The target was dihydromonacolin L-[lovastatin nonaketide synthase] thioesterase from Aspergillus terreus.

Target sequence: MRYQASPALAKAPRALLCIHGAGCSPAIFRVQLSKLRAALREDFEFVYVTAPFPSSAGPGILPVFADLGPYYSWFESSSGNNNNGPSVGERLAAVHDPIRRTIVDWQTQHPHIPIVGAIGFSEGALVTTLLLWQQQMGRLPWLPRMSVAMLICPWYQDEASQYMRNEVMENHDDDHDSKDTEWQEELVIRIPTLHLQGRDDFALAGSKMLVARHFSPREAQVLEFAGQHQFPNRPRDVLEVINRFRKLCVTVQTLE

Starting minibinder: GVDVNKFSPEAKRLYERAMELMEERKDLGDKHDILEIVMEDVLDEFDLTIAEIYNLKLAMEEEL

Here is the predicted structure of the unmutated complex.
Amino acid sequence: MRYQASPALAKAPRALLCIHGAGCSPAIFRVQLSKLRAALREDFEFVYVTAPFPSSAGPGILPVFADLGPYYSWFESSSGNNNNGPSVGERLAAVHDPIRRTIVDWQTQHPHIPIVGAIGFSEGALVTTLLLWQQQMGRLPWLPRMSVAMLICPWYQDEASQYMRNEVMENHDDDHDSKDTEWQEELVIRIPTLHLQGRDDFALAGSKMLVARHFSPREAQVLEFAGQHQFPNRPRDVLEVINRFRKLCVTVQTLE
Amino acid sequence: GVDVNKFSPEAKRLYERAMELMEERKDLGDKHDILEIVMEDVLDEFDLTIAEIYNLKLAMEEEL
């Protein structure tokens, strides 16, 4: 069998980190993002991270993906409303490890194709939010500078906000009032982001809370679409997502 | 495997178009890479659900 390089397989100049939802996987997320990948194939490579914990299939995964297990989650099943288990901060080391390894592997194999942003879905959107915030706080030196992100149907947990507040208060020098405007501004992510919110999504209220608490109204765009807990399916909605995301990417110079 | 005869008329037409493109391009590289490219080319303007997209991919893979 003879192989030669195909022009149709040329790599895009930049990459996006893809962070799947709970009870999912890279193989499944690749299918879920099929329309986005098709539209942006010449603009971005898509780099998928496998979450650290085996789990049962998440919302919307069965029956379609019954043959595409195993499935993984970013947090163990009791992590979201935990009275006696580890906090969000304590669990973040396990979350960071596979992300860091994926990024290091990518940079080793493709040093000329930098990761410039992220796409997170559901639980993966919450993970993405935490990465963006930690980077903004001067943490995660292994994380490439994220210039843009897409947050799809985020699964919001109040414990994430509590973690961020506690980290800001612990970094404060004085014994000042906790209502200081200075601390509130440190909780706000300022890079450009596109938030996708399904009008019939069970997670919608949490998605709105996440935007309201932790994203700059000047830098965050919200697209509400007719749908549930999913990437938009209607061609008109997909086109709008692609158009808005490309404009953000041009504005921050991740596209030419 | 996946039964193409159970596809909607639109999905079946798309499958037939995808298989034509696979044949036209068969000498351009690895068959699995060609499948992925063809999938991306045919998804452009069709209102397929994620289930339909996955079943289309499975049906194309069975012909490799």

Every structure and outcome described here was predicted by computer, and none was measured at the bench.

The first mutant carried E36D, in the binder's second helix, where the glutamate formed a salt bridge with the target's R30. In silico it was level with the starting design, which remained the baseline. The shorter aspartate held no steady contact, and a salt bridge to the target's R41 passed from the binder's E40 to its D44. The link to R30 appeared dispensable.

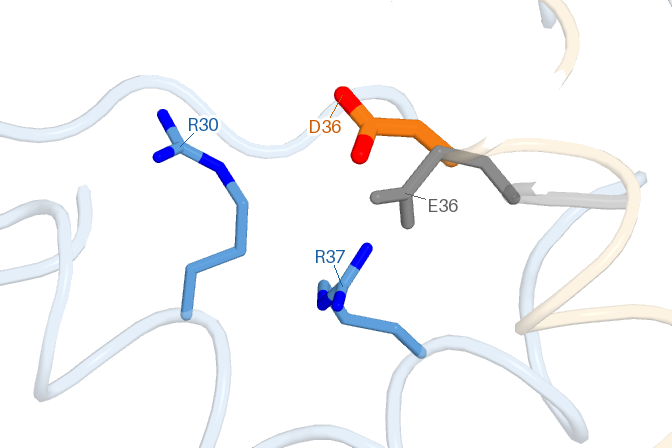
E36D beside the target's R30 and R37, with the old side chain in gray, the new one in orange and target residues in blue. Only one of the repeated predictions is pictured each time, with dashes for its possible hydrogen bonds; the text follows the consensus of the predictions, so the two can differ.

Next came D33W, in the same helix, replacing an aspartate that rested against the target's L9. The prediction hardly moved, and the change was set aside. The tryptophan lay against the target's S6 instead, apparently exchanging one peripheral contact for another.

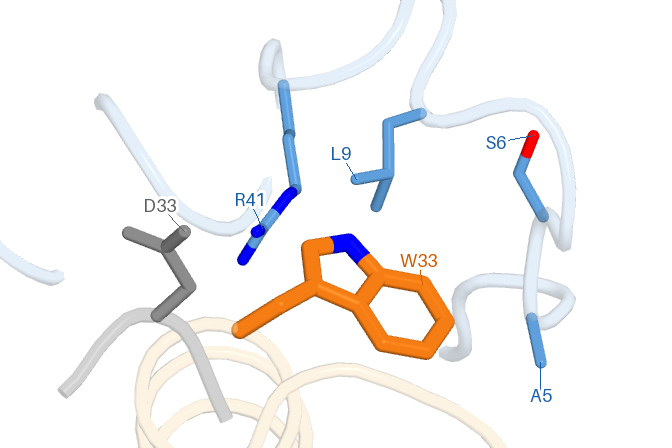
D33W with the target's A5, S6, L9 and R41.

E40D shortened a second-helix glutamate that formed salt bridges with the target's R37 and R41 and leaned on A38 and R41. This mutant outperformed the baseline in silico and took its place. The aspartate kept the packing and the bridge to R37, though not the bridge to R41. The contacts alone did not explain the gain, but a shorter acid may give up less freedom when it settles among arginines.

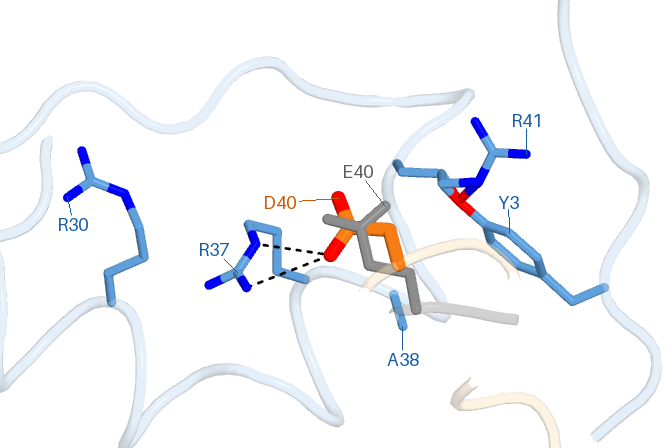
E40D among the target's R37, A38 and R41.

One position along, D41P replaced a binder aspartate that now paired with the target's R41. It underperformed in silico and was dropped. The proline touched the target's Y3; meanwhile the binder's E36 and I50 picked up the target's R30 and V31, respectively, and its I53 lost K35. Proline removes both the charge and a backbone hydrogen-bond donor, so it probably strained the helix as well as breaking the salt bridge.

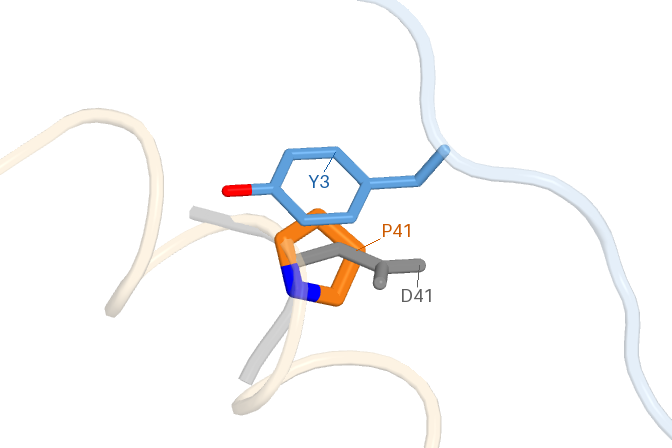
D41P near the target's Y3, with the old binder laid onto the new pose.

L48Q lay in the loop between the binder's second and third helices, where the leucine's backbone hydrogen-bonded to the target's K35. The mutant underperformed badly in silico, and leucine stayed. No reliable bound arrangement emerged. Since glutamine could offer the same backbone bond, the hydrophobic side chain was probably needed to hold the loop in shape.

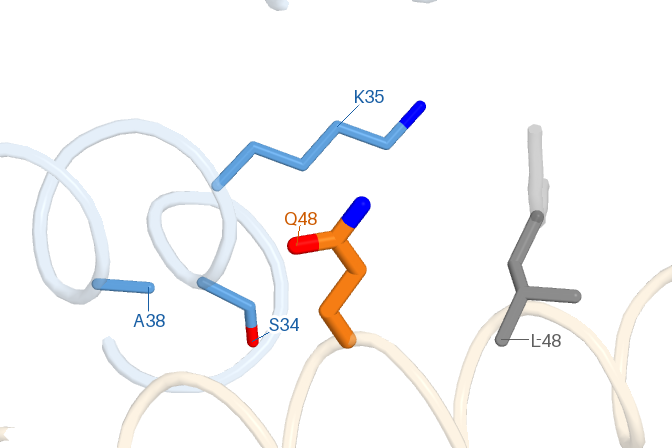
L48Q laid onto the earlier design's pose, beside the target's S34, K35 and A38.

In the same loop, T49Y replaced a threonine that only grazed the target's N233. In silico, this change underperformed and was discarded. The binder could no longer be placed with confidence, which suggested a structural role for the threonine, a residue that often caps the start of a helix.

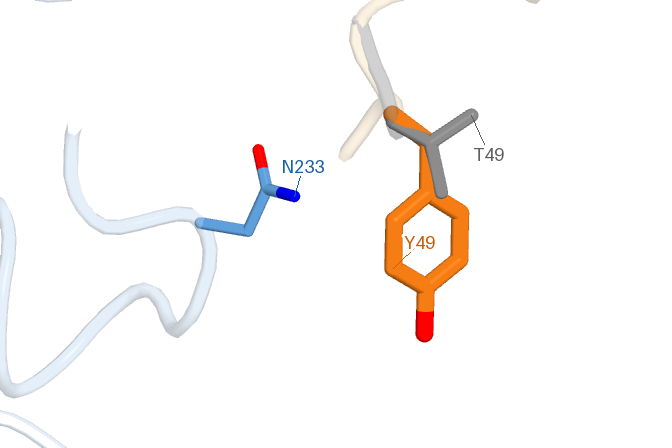
T49Y next to the target's N233.

T49M put a flexible, nonpolar side chain in place of that same threonine at the edge of the target's N233. It underperformed the baseline by a wide margin in silico, so T49 remained. Again the pose was uncertain. Methionine is smaller than tyrosine yet fared worse, pointing less to bulk alone than to the loss of threonine's local hydrogen bonding or shape.

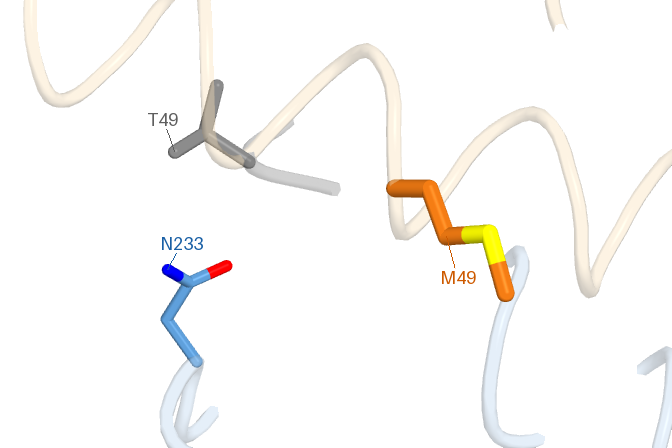
T49M laid onto the earlier design's pose, near the target's N233.

D40M exchanged the binder aspartate that bridged to the target's R37 and sat against A38 and R41. The result underperformed heavily in silico and was not kept. With no trustworthy pose, there were no new contacts to read. The likely cost was the loss of a negative charge facing a positively charged patch.

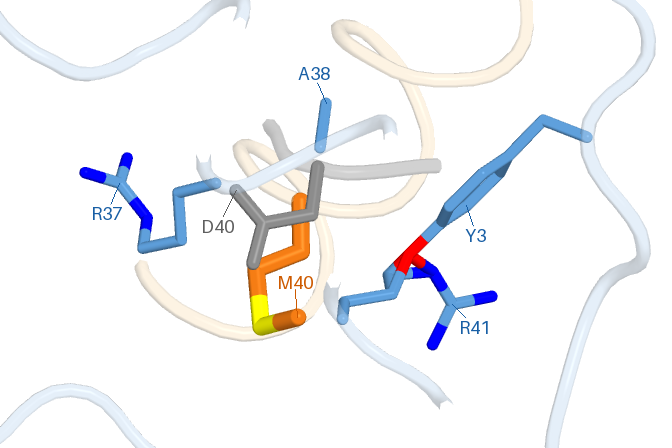
D40M laid onto the earlier design's pose, with the target's R37, A38 and R41.

Near the end of the second helix, D44L replaced an aspartate that just brushed the target's R2. The mutant matched the baseline in silico and was not adopted. Leucine settled against the target's K35, A38 and A39, while the binder's I53 lost touch with the target's S34. The new packing may have been offset by that loss.

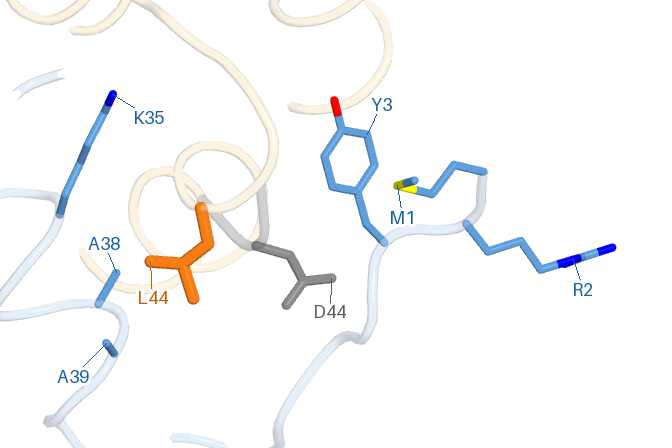
D44L with the target's R2, K35, A38 and A39.

In the third helix, I53R altered an isoleucine that lay against the target's S34 and K35. In silico it underperformed severely, and the baseline stood. The prediction gave no dependable complex. A long, positive side chain probably fitted poorly into a snug site beside a target lysine, with arginines nearby.

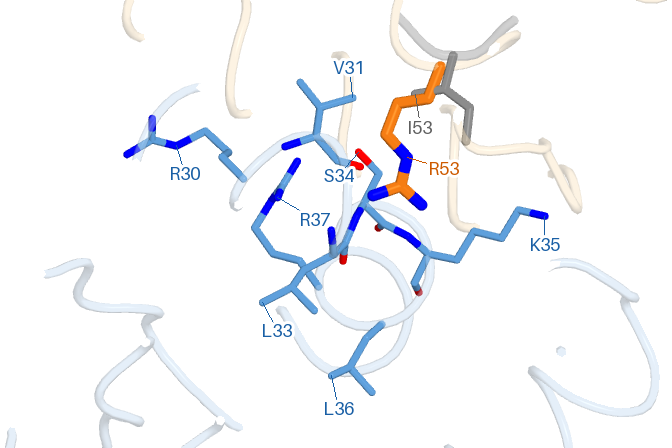
I53R laid onto the earlier design's pose, among the target's R30, S34, K35 and R37.

L43I reshaped a second-helix leucine that made only glancing contact with the target's S34 and A38. It outperformed the baseline in silico, making E40D+L43I the new baseline. The isoleucine nestled against the target's S34, K35 and A38, and the binder's I50 gained the target's V31. Because the two side chains are the same size, the benefit probably came from branching that fitted the target's helix more closely.

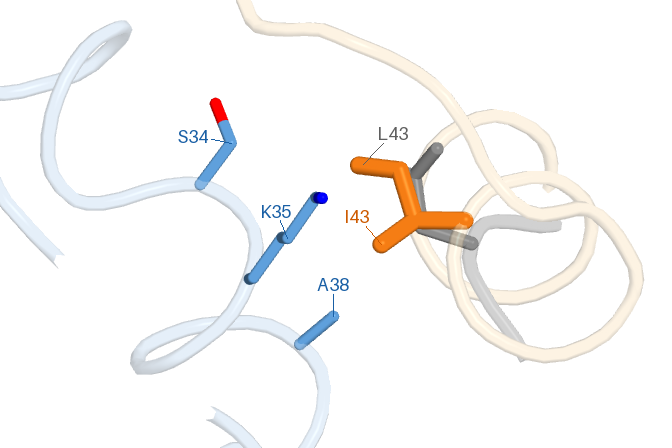
L43I facing the target's S34, K35 and A38.

On this background D44L was tried again, with the aspartate now in a salt bridge to the target's R41. This time the mutant outperformed in silico, and the change was carried forward. Leucine covered the target's A38 and A39, whose small nonpolar side chains leave room for a hydrophobic partner. The backgrounds differed only at binder position 43, so the neighbouring isoleucine seemed to let this packing pay off.

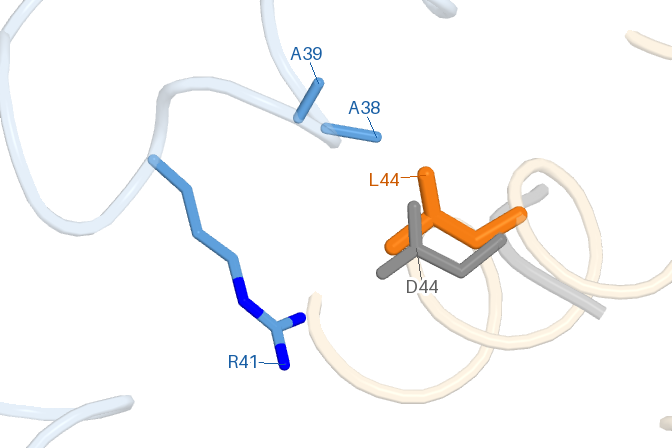
D44L beside the target's A38, A39 and R41.

L14A trimmed a leucine in the binder's first helix that had no lasting contact with the target. In silico the mutant outperformed the baseline and replaced it. Alanine stayed clear of the target too, but the binder's I53 gained packing against the target's K35, while its D47 lost a salt bridge to that lysine. These contacts offered no clear explanation, although a smaller residue may have let the helices settle differently.

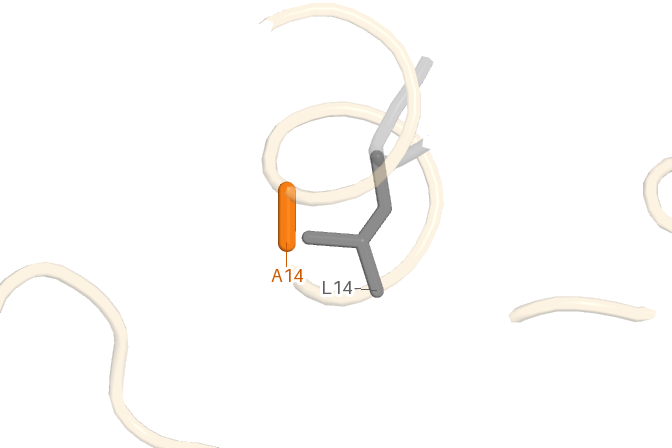
L14A, with no target residue close enough to be drawn.

Y54L changed a third-helix tyrosine that lay across the target's V31, V64, F65, D67 and L68 and hydrogen-bonded to D67. The computed outcome was about even, and tyrosine was retained. Leucine lost D67 but kept the hydrophobic partners, suggesting that covering this nonpolar patch mattered more than the ring or its hydroxyl.

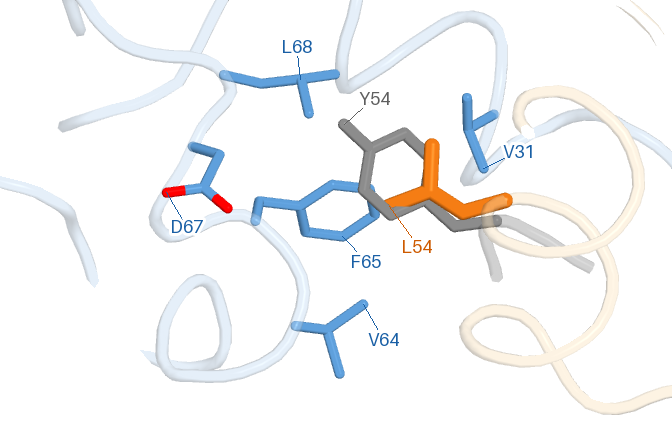
Y54L against the target's V31, V64, F65, D67 and L68.

D40R reversed the charge of the binder aspartate, which in this baseline bridged to the target's R37 and R41 and rested on A38 and R41. The change underperformed in silico and was left out. Arginine kept that packing but brought a like charge close to R41; the binder's D41 also lost its bridge to R41, and its I43 lost the target's A38. Together with the methionine result, this suggested a preference for an acid here, though charge did not explain why methionine suffered more.

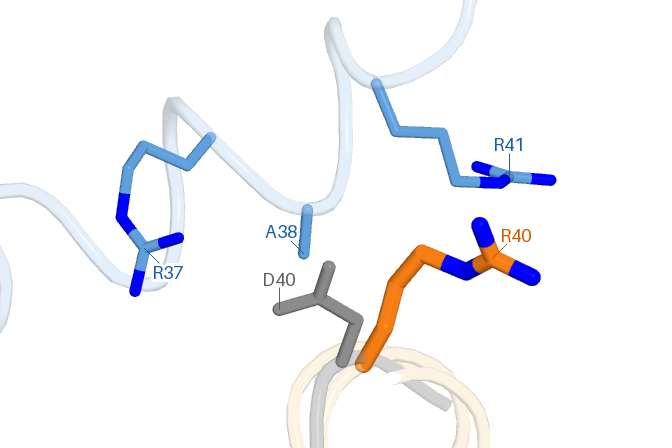
D40R among the target's R37, A38 and R41.

E36D was then repeated on the current baseline, where the binder's glutamate again paired with the target's R30. It made no real difference in silico, and glutamate stayed. As before, the aspartate found no stable partner, so this possibly solvent-exposed bridge seemed to contribute little.

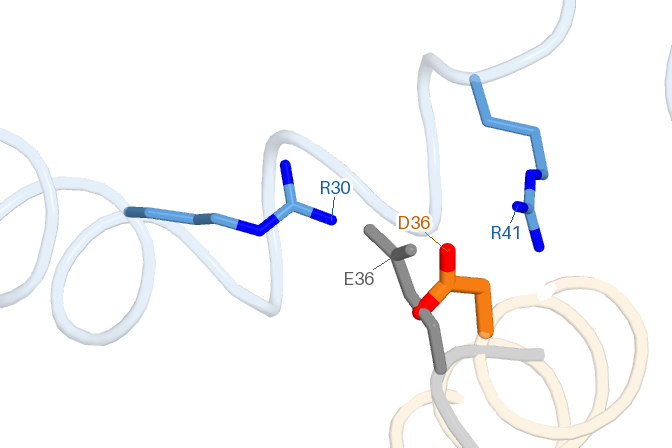
E36D with the target's R30 and R41.

The best design overall was L14A+E40D+L43I+D44L, which far outperformed the starting design in silico and had a confidently predicted interface.

Final sequence: GVDVNKFSPEAKRAYERAMELMEERKDLGDKHDILEIVMDDVILEFDLTIAEIYNLKLAMEEEL

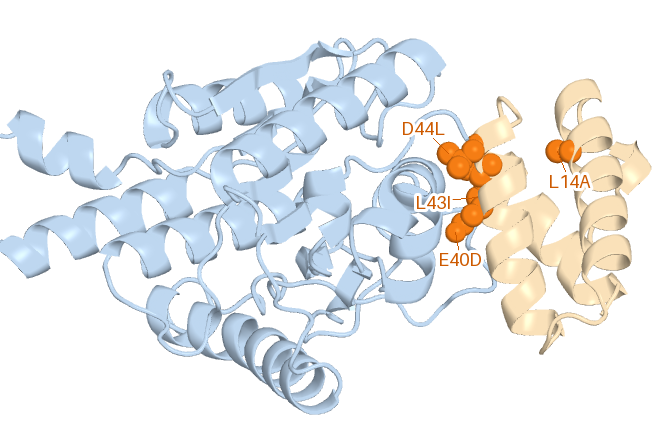
The whole final complex, with the target in pale blue, the binder in pale orange and the side chains that differ from the start as orange spheres.

Against this target, the predictions favored a binder with acids facing the arginines and well-fitted hydrophobic side chains alongside. Aspartate was the preferred residue at binder position 40, opposite the target's R37 and R41, with the binder's D41 also pairing with R41. Isoleucine at 43 and, in its company, leucine at 44 covered the target's S34, K35, A38 and A39. In the binder's third helix, I53 lay against the target's S34 and K35, while I50, A51 and either tyrosine or leucine at 54 covered the target's patch of V31, V64, F65 and L68. The binder's loop did best with L48 and T49 intact, and alanine was favored at 14, away from the interface.

Binder positions 33 and 36 tolerated the changes tried. The predictions argued against methionine or a positive charge at 40, proline at 41, arginine at 53, a polar replacement for L48, and larger side chains in place of T49.